Interviewer: What is the target?

Designer: A DUF4188 domain-containing protein from Balneolaceae, possibly just one domain of it.

Interviewer: And the site?

Designer: A patch of helices and strands with hydrophobic and charged side chains. All structures and outcomes here are computed, not measured.

Interviewer: The target sequence is: MNKPIYTATFIIKPKDYNDEFHALDNEIDKIALKSPGYLYKEKWFSKDGKTENIVYYWDSLEAINEFAKNPVHKIAKSRFREWYHGYKVLISEVLQTSSQGELE

The starting binder, a 125-residue nanobody, is: QVQLQESGGGLVQPGGSLRLSCAASGLTSRYNARGWFRQAPGKEREFVAMILRNRDFTDYADSVKGRFTISRDNGKNTVYLQMDSLKPEDTAVYYCAADPNWLFFFLDLDDEISWGQGTQVTVSS

Co-folded model of the target and the binder:
Amino acid sequence: MNKPIYTATFIIKPKDYNDEFHALDNEIDKIALKSPGYLYKEKWFSKDGKTENIVYYWDSLEAINEFAKNPVHKIAKSRFREWYHGYKVLISEVLQTSSQGELE
Amino acid sequence: QVQLQESGGGLVQPGGSLRLSCAASGLTSRYNARGWFRQAPGKEREFVAMILRNRDFTDYADSVKGRFTISRDNGKNTVYLQMDSLKPEDTAVYYCAADPNWLFFFLDLDDEISWGQGTQVTVSS
């Protein structure tokens, strides 16, 4: 039985994060964990640490859409320039997965 | 850049219908979501409806579900908002929008979103 998998990927070049950023980021993570259709999250860093790649896995476009509509994201609106040099958002459908060996 | 022009607003009685249009020109291929927002006097701009350009996916604000229908004609670079069963609460300036990534509508990243000039809809007896 095929389970659909979608990703919402955030590629970010951070500035200096402060305590307010970390509190908001933690709140966003808690909201994602409770969201219907949330599967899991991966966070990756470039070798020099200057780029973050955060991949949220979801079981539907509806789930991504509902998470994005959460008002917590609006709190960060005017603060984007304080926390990020830039970002990129990718929405993808996973067509196939396979794995072998130890990745966990 | 993309240019957006709304049309179709006007005065209508409660229970009536209007159809808004939003024509896009310029660099339209970079915008993968189109939508409608509205702003009533003294209120913040609020989301009304959105549609993806290349997928059958739409979303609506709860207050308009079942009454409003968003649609698109990709050949004309135009989106439409069919508004039925209109109520006085629907009175607002309606803005169309184009989003390179549909999530920017909801993440409040306004710098990335292109906006039209707005069209007035007034529902009054």

How do they meet?

Designer: Numbering each chain sequentially, the binder's CDR2 loop (Arg55, Phe57, Asp59) lies against target residues from Leu61 to Lys69 and reaches Glu93. Its CDR3 loop touches the site from Asn101 to Asp111, mostly through hydrophobic side chains.

Interviewer: As a first step, is F57V/L103I/D108E likely to strengthen binding?

Designer: No, it probably weakens it greatly. Binder Phe57 lay on target Leu61, Glu62 and Asn65, Leu103 on target Ile64 and Ile91, and Asp108 against target Lys77. The variant has no reliable pose, so even conservative mutations may disturb the fit.

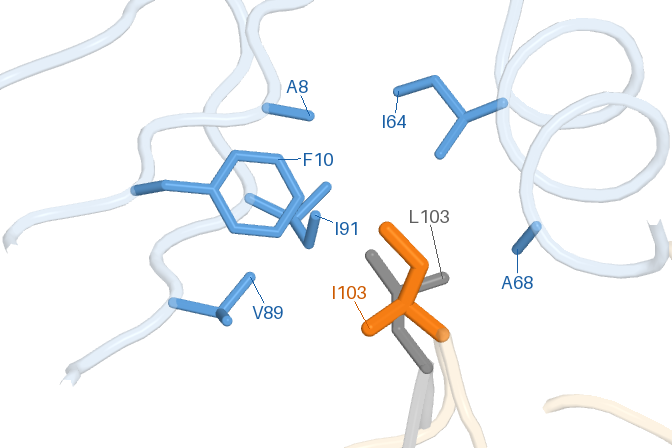
L103I near target Ile64 and Ile91, with the old side chain gray, the new one orange and target residues blue. Each close-up shows one of several predicted models, with close polar atoms joined by dashes; only those that persist from model to model count as bonds in the text.

Interviewer: Does F57V/D111T give better predicted affinity than the running best has?

Designer: No, poorer. Valine offers less surface than Phe57's ring, and neutral threonine cannot keep Asp111's salt bridge to target Arg81. Either could matter, but the pose is uncertain.

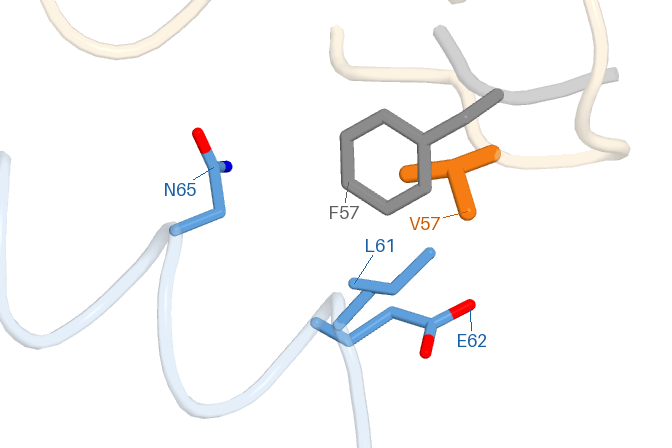
F57V beside target Leu61, Glu62 and Asn65.

Interviewer: Does D59E/L107I compromise predicted binding?

Designer: Yes, severely. Binder Asp59 hydrogen-bonded to target Asn65 and paired with Lys69, while Leu107 rested on target Ala68 and His73. Charge and hydrophobicity are preserved, yet no convincing pose emerges, which suggests that reach and branching matter.

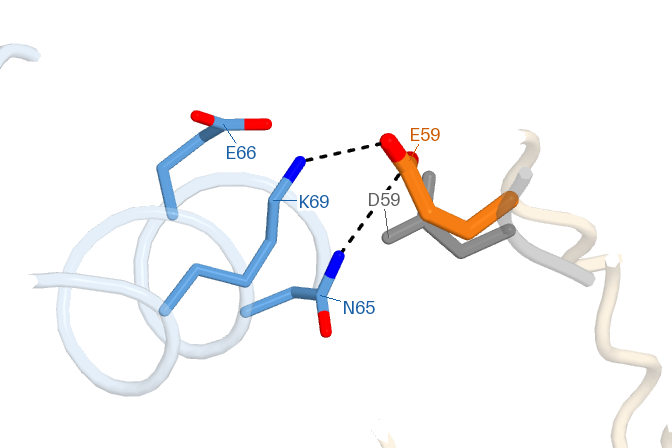
D59E among target Asn65, Glu66 and Lys69.

Interviewer: How would D59N/L103A/F106L change the interaction?

Designer: It would weaken it sharply, in the prediction. Position 59 loses the charge facing target Lys69, alanine trims Leu103's hydrophobic bulk, and Phe106's ring no longer covers target Ala68 and Lys69. Without a dependable pose, the blame stays shared.

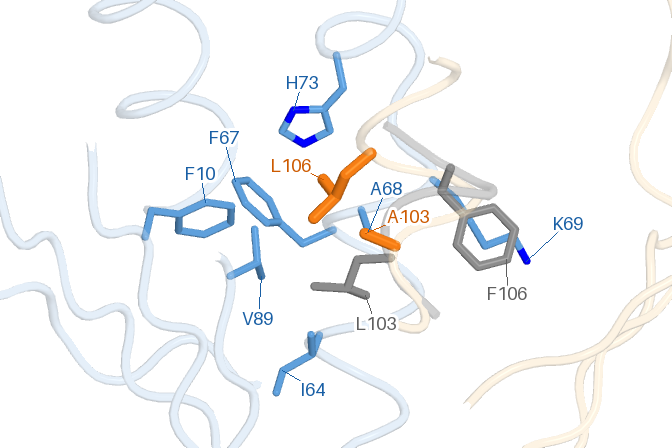
F106L and L103A overlaid on the earlier pose, near target Ile64, Ala68 and Lys69.

Interviewer: Can R55Q/W102Y/D111H be regarded as beneficial?

Designer: No, it is predicted to be highly detrimental. It removes the binder charges that paired with target Glu93 and Arg81. It also replaces Trp102, which covered target Leu61, Ile64 and Ile91 and hydrogen-bonded to Asn65. Where this variant sits is unclear.

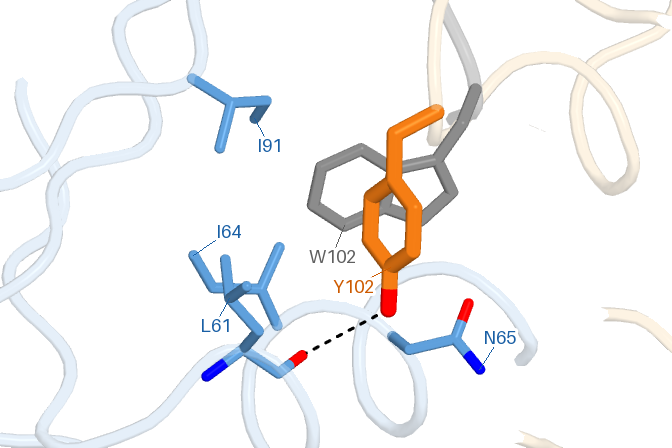
W102Y near target Leu61, Ile64, Asn65 and Ile91.

Interviewer: Is F106L/D108E/D110P likely to strengthen binding?

Designer: No, it probably weakens it. Binder Phe106 and Asp108 touched target Lys69 and Lys77 respectively, while Asp110 had no regular partner. Proline could constrain the loop unhelpfully, but the pose is too doubtful to tell.

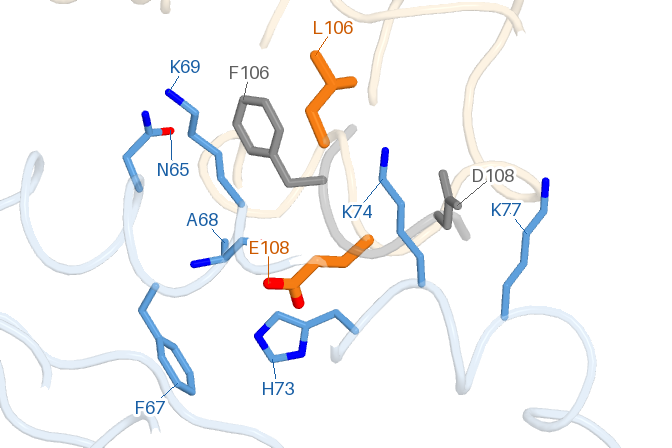
F106L and D108E overlaid on the earlier pose, near target Ala68, Lys69 and Lys77.

Interviewer: Does D99S/F106V/L107W give better predicted affinity?

Designer: Yes, far better, and it becomes the running best. Where Leu107 touched target Ala68 and His73, tryptophan lies against Lys69, Pro71 and Lys74 and hydrogen-bonds to Ala68's backbone. Its broad ring suits the aliphatic stems of lysines. Val106 keeps target Lys69, and position 99 still has no steady contact. Meanwhile binder Asn101 lets go of target Val89, and Phe104 leaves target Tyr87. Tryptophan is a plausible cause of the gain, but the mutations arrive together.

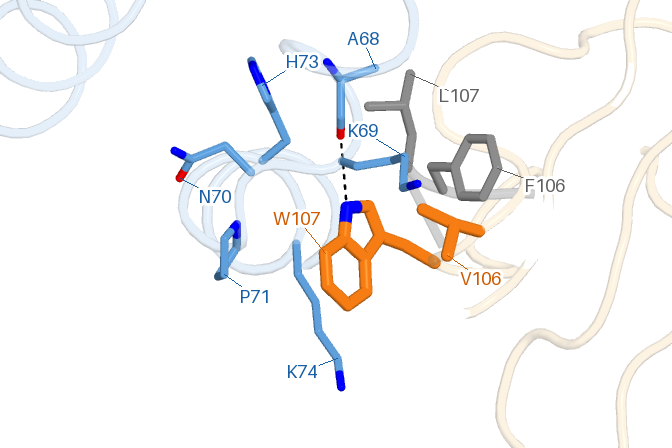
L107W and F106V near target Ala68, Lys69, Pro71 and Lys74, with the old binder overlaid on the new pose.

Interviewer: Does S99A/W102G/L109D compromise predicted binding relative to that new running best?

Designer: Yes, badly. Glycine strips away Trp102's ring from target Leu61, Ile64, Asn65 and Ile91. Aspartate replaces a leucine that lay on target Lys74, Lys77 and Ser78, while Ser99 had no contact to lose. No reliable pose remains, and I suspect the missing ring.

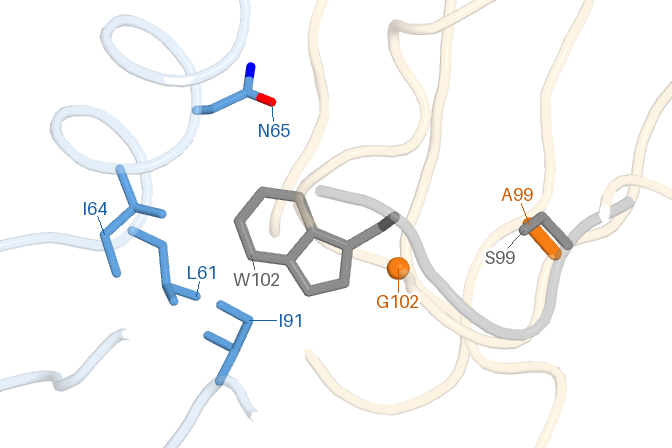
W102G and S99A, shown with target Leu61, Ile64, Asn65 and Ile91.

Interviewer: How would W102F/F105I change the interaction?

Designer: It would be expected to weaken it greatly, and the placement becomes uncertain. Phenylalanine is aromatic, but lacks Trp102's breadth and ring NH. Binder Phe105 had no steady target contact, though it might support the loop.

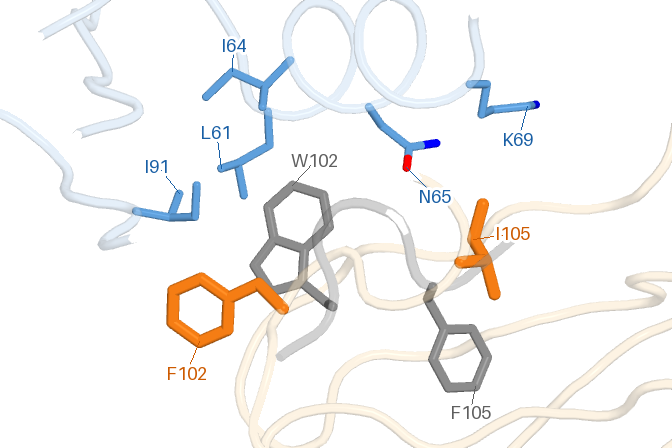
W102F and F105I overlaid on the earlier pose, near target Leu61, Ile64, Asn65 and Ile91.

Interviewer: Can D59A/F104M/V106E be regarded as beneficial?

Designer: No, the prediction is strongly unfavorable. Ala59 gives up the bonds to target Asn65 and Lys69. Phe104 had settled among target Phe10, Ala68, His73 and Lys77, whereas methionine only grazes Tyr87 and Val89. Glu106 hydrogen-bonds to target Asn65 and touches Lys69, but apparently cannot compensate.

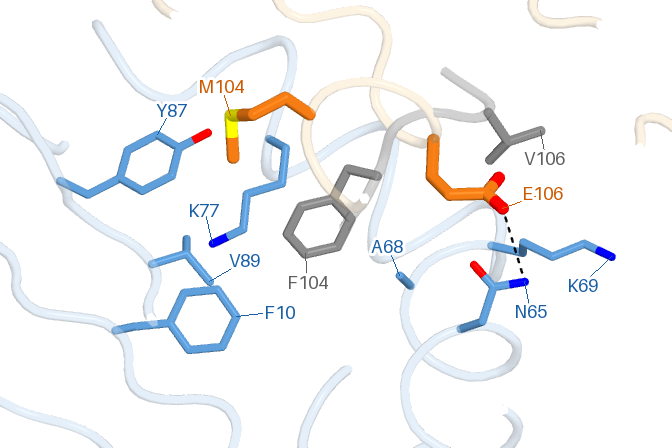
V106E and F104M near target Phe10, Asn65, Lys69, Tyr87 and Val89.

Interviewer: Is F104T/W107Q/L109W likely to strengthen binding?

Designer: No, it probably weakens it. Thr104 loses steady contact altogether. Gln107 keeps the backbone bond to target Ala68 and touches His73, but gives up Lys69, Pro71 and Lys74. Trp109 reaches target Lys77 and Tyr87, so an aromatic there seems unable to replace those lost at 104 and 107.

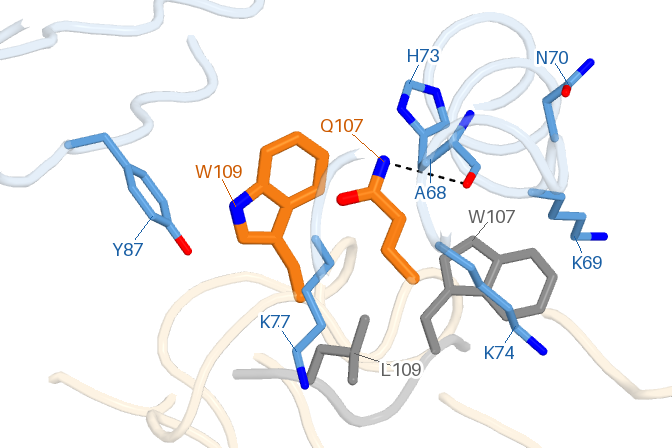
W107Q and L109W near target Ala68, His73, Lys77 and Tyr87.

Interviewer: Does L103I/F104L/D111L give better predicted affinity?

Designer: No, poorer. Ile103 keeps target Ile91 but loses Ile64 and Ala68. Leu104 merely brushes target Tyr87, and Leu111 cannot form the salt bridge with target Arg81. Binder Asn101 regains its backbone bond to target Val89, seemingly too little in return.

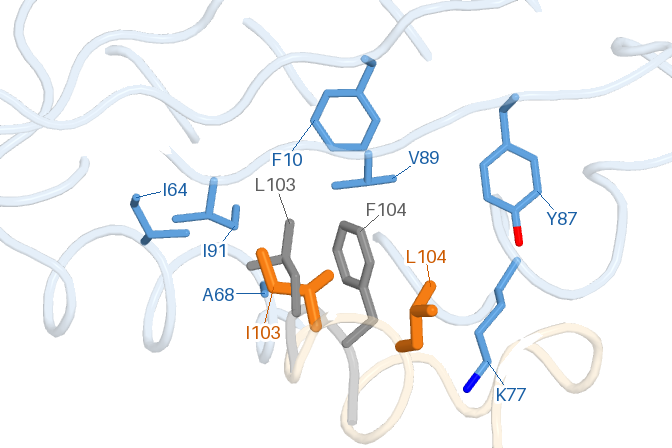
L103I and F104L near target Ile64, Ala68, Tyr87 and Ile91.

Interviewer: Does R55S/W102L/L109D compromise predicted binding?

Designer: Yes, heavily. Serine cannot pair with target Glu93 as Arg55 did, leucine offers target Ile64 and Ile91 less surface than Trp102, and position 109 trades hydrophobicity for charge. The pose is too uncertain to separate these effects.

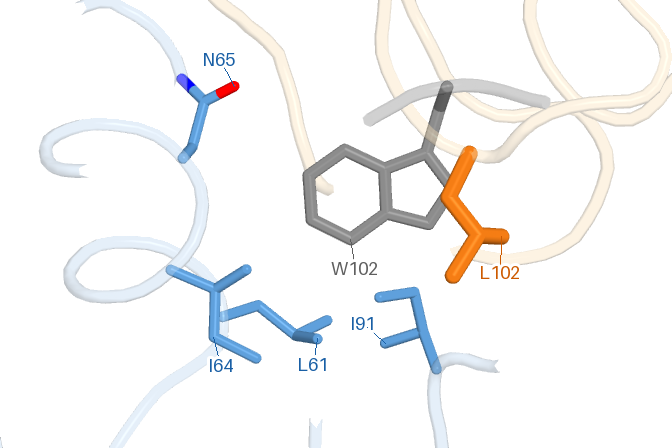
W102L overlaid on the earlier pose, near target Leu61, Ile64, Asn65 and Ile91.

Interviewer: How would D108G/L109D change the interaction?

Designer: It would strengthen it, by prediction, and both mutations join the running best. Position 108 has no steady contact before or after. Asp109 abandons leucine's contacts with target Lys74, Lys77 and Ser78, only skimming Phe80 and Tyr87. However, binder Trp107 gains target Tyr87, perhaps because glycine lets the loop resettle. This also suggests that L109D was not the main problem in earlier steps.

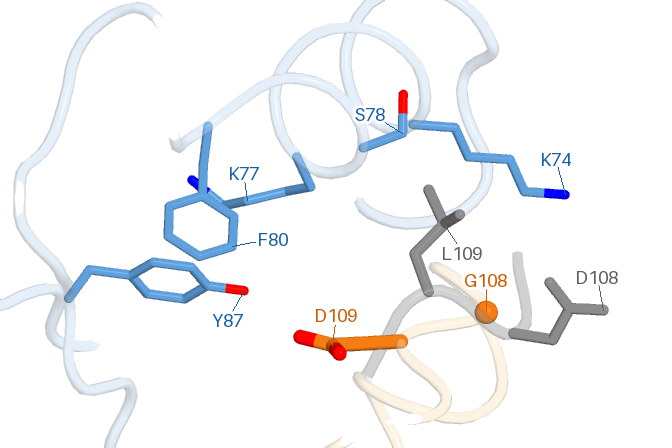
L109D and D108G near target Lys74, Lys77, Phe80 and Tyr87.

Interviewer: Can D59Y/W107G be regarded as beneficial?

Designer: No, it is predicted to be very detrimental. Trp107 had spanned target Phe10, Ala68, His73, Lys74, Lys77 and Tyr87, while glycine hardly reaches Lys74. Tyr59 trades its salt bridge for hydrogen bonds to target Glu66 and Lys69. The pose shifts, and binder Trp102 loses target Ile64 and its bond to Asn65. The new polar contacts apparently cannot offset these losses.

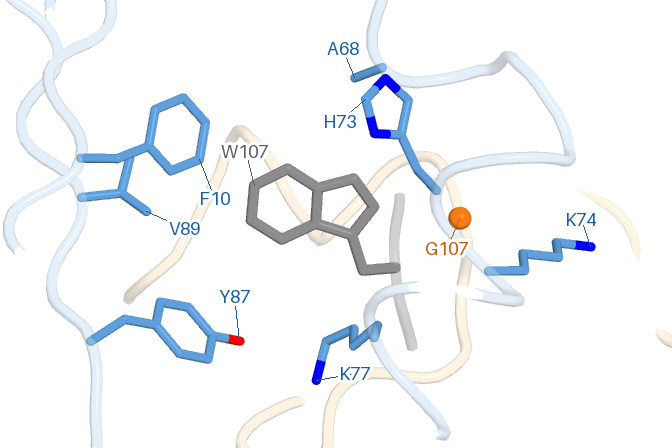
W107G near target Phe10, Ala68, His73, Lys74, Lys77 and Tyr87.

Interviewer: Is L52F/R55L/L103R likely to strengthen binding?

Designer: No, it probably weakens it greatly. Binder Leu52 had no steady contact, but Leu55 forfeits the charge facing target Glu93, and Arg103 introduces one where leucine met target Ile64 and Ile91. Burying charge is generally costly, though no trustworthy pose shows that happening.

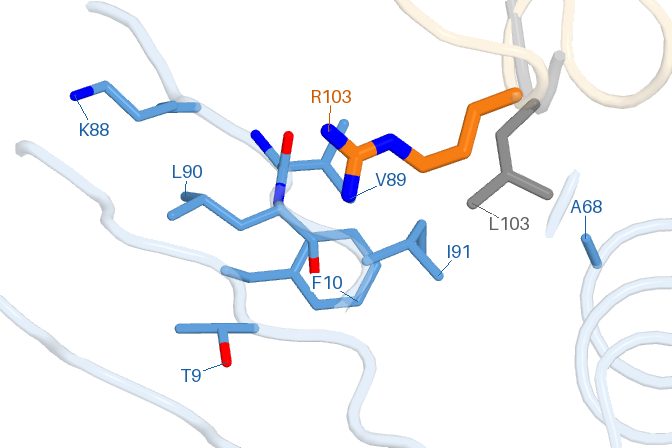
L103R overlaid on the earlier pose, near target Phe10, Val89 and Ile91.

Interviewer: Which design comes out best?

Designer: The one carrying D99S/F106V/L107W/D108G/L109D. It is predicted to bind far better than the start, with moderate confidence in its interface.

Its sequence is: QVQLQESGGGLVQPGGSLRLSCAASGLTSRYNARGWFRQAPGKEREFVAMILRNRDFTDYADSVKGRFTISRDNGKNTVYLQMDSLKPEDTAVYYCAASPNWLFFVWGDDDEISWGQGTQVTVSS

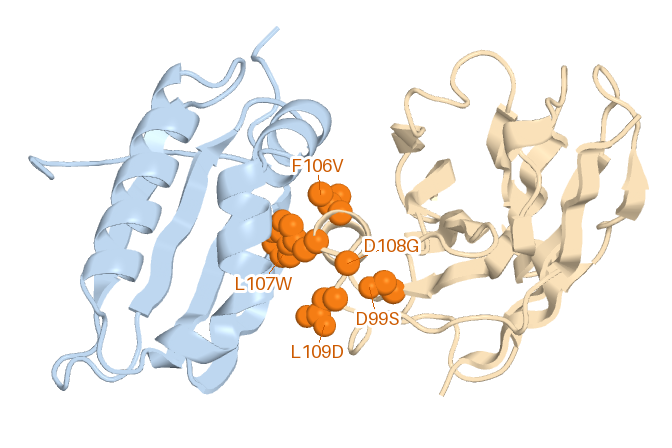
The final complex, with the target pale blue, the binder pale orange and side chains that differ from the start as orange spheres.

Interviewer: So what does this target want from a binder?

Designer: The predictions favor a hydrophobic center. Binder Trp102 and Leu103 cover target Ile64 and Ile91, Phe104 meets target Tyr87 and Val89, and Trp107 reaches from the helical residues across to target Phe10 and Tyr87. Phe57 rests on target Leu61, and a small valine suffices at 106. Around these, they favor complementary charges: binder Arg55 with target Glu93, Asp59 with target Lys69, and Asp111 with target Arg81. Glycine and aspartate suit 108 and 109 together, despite scarcely touching the target.

They argue against shrinking the aromatics at 57, 102, 104 and 107, reshaping or charging Leu103, and removing those salt bridges. Since mutations always come in groups, each individual preference remains an inference.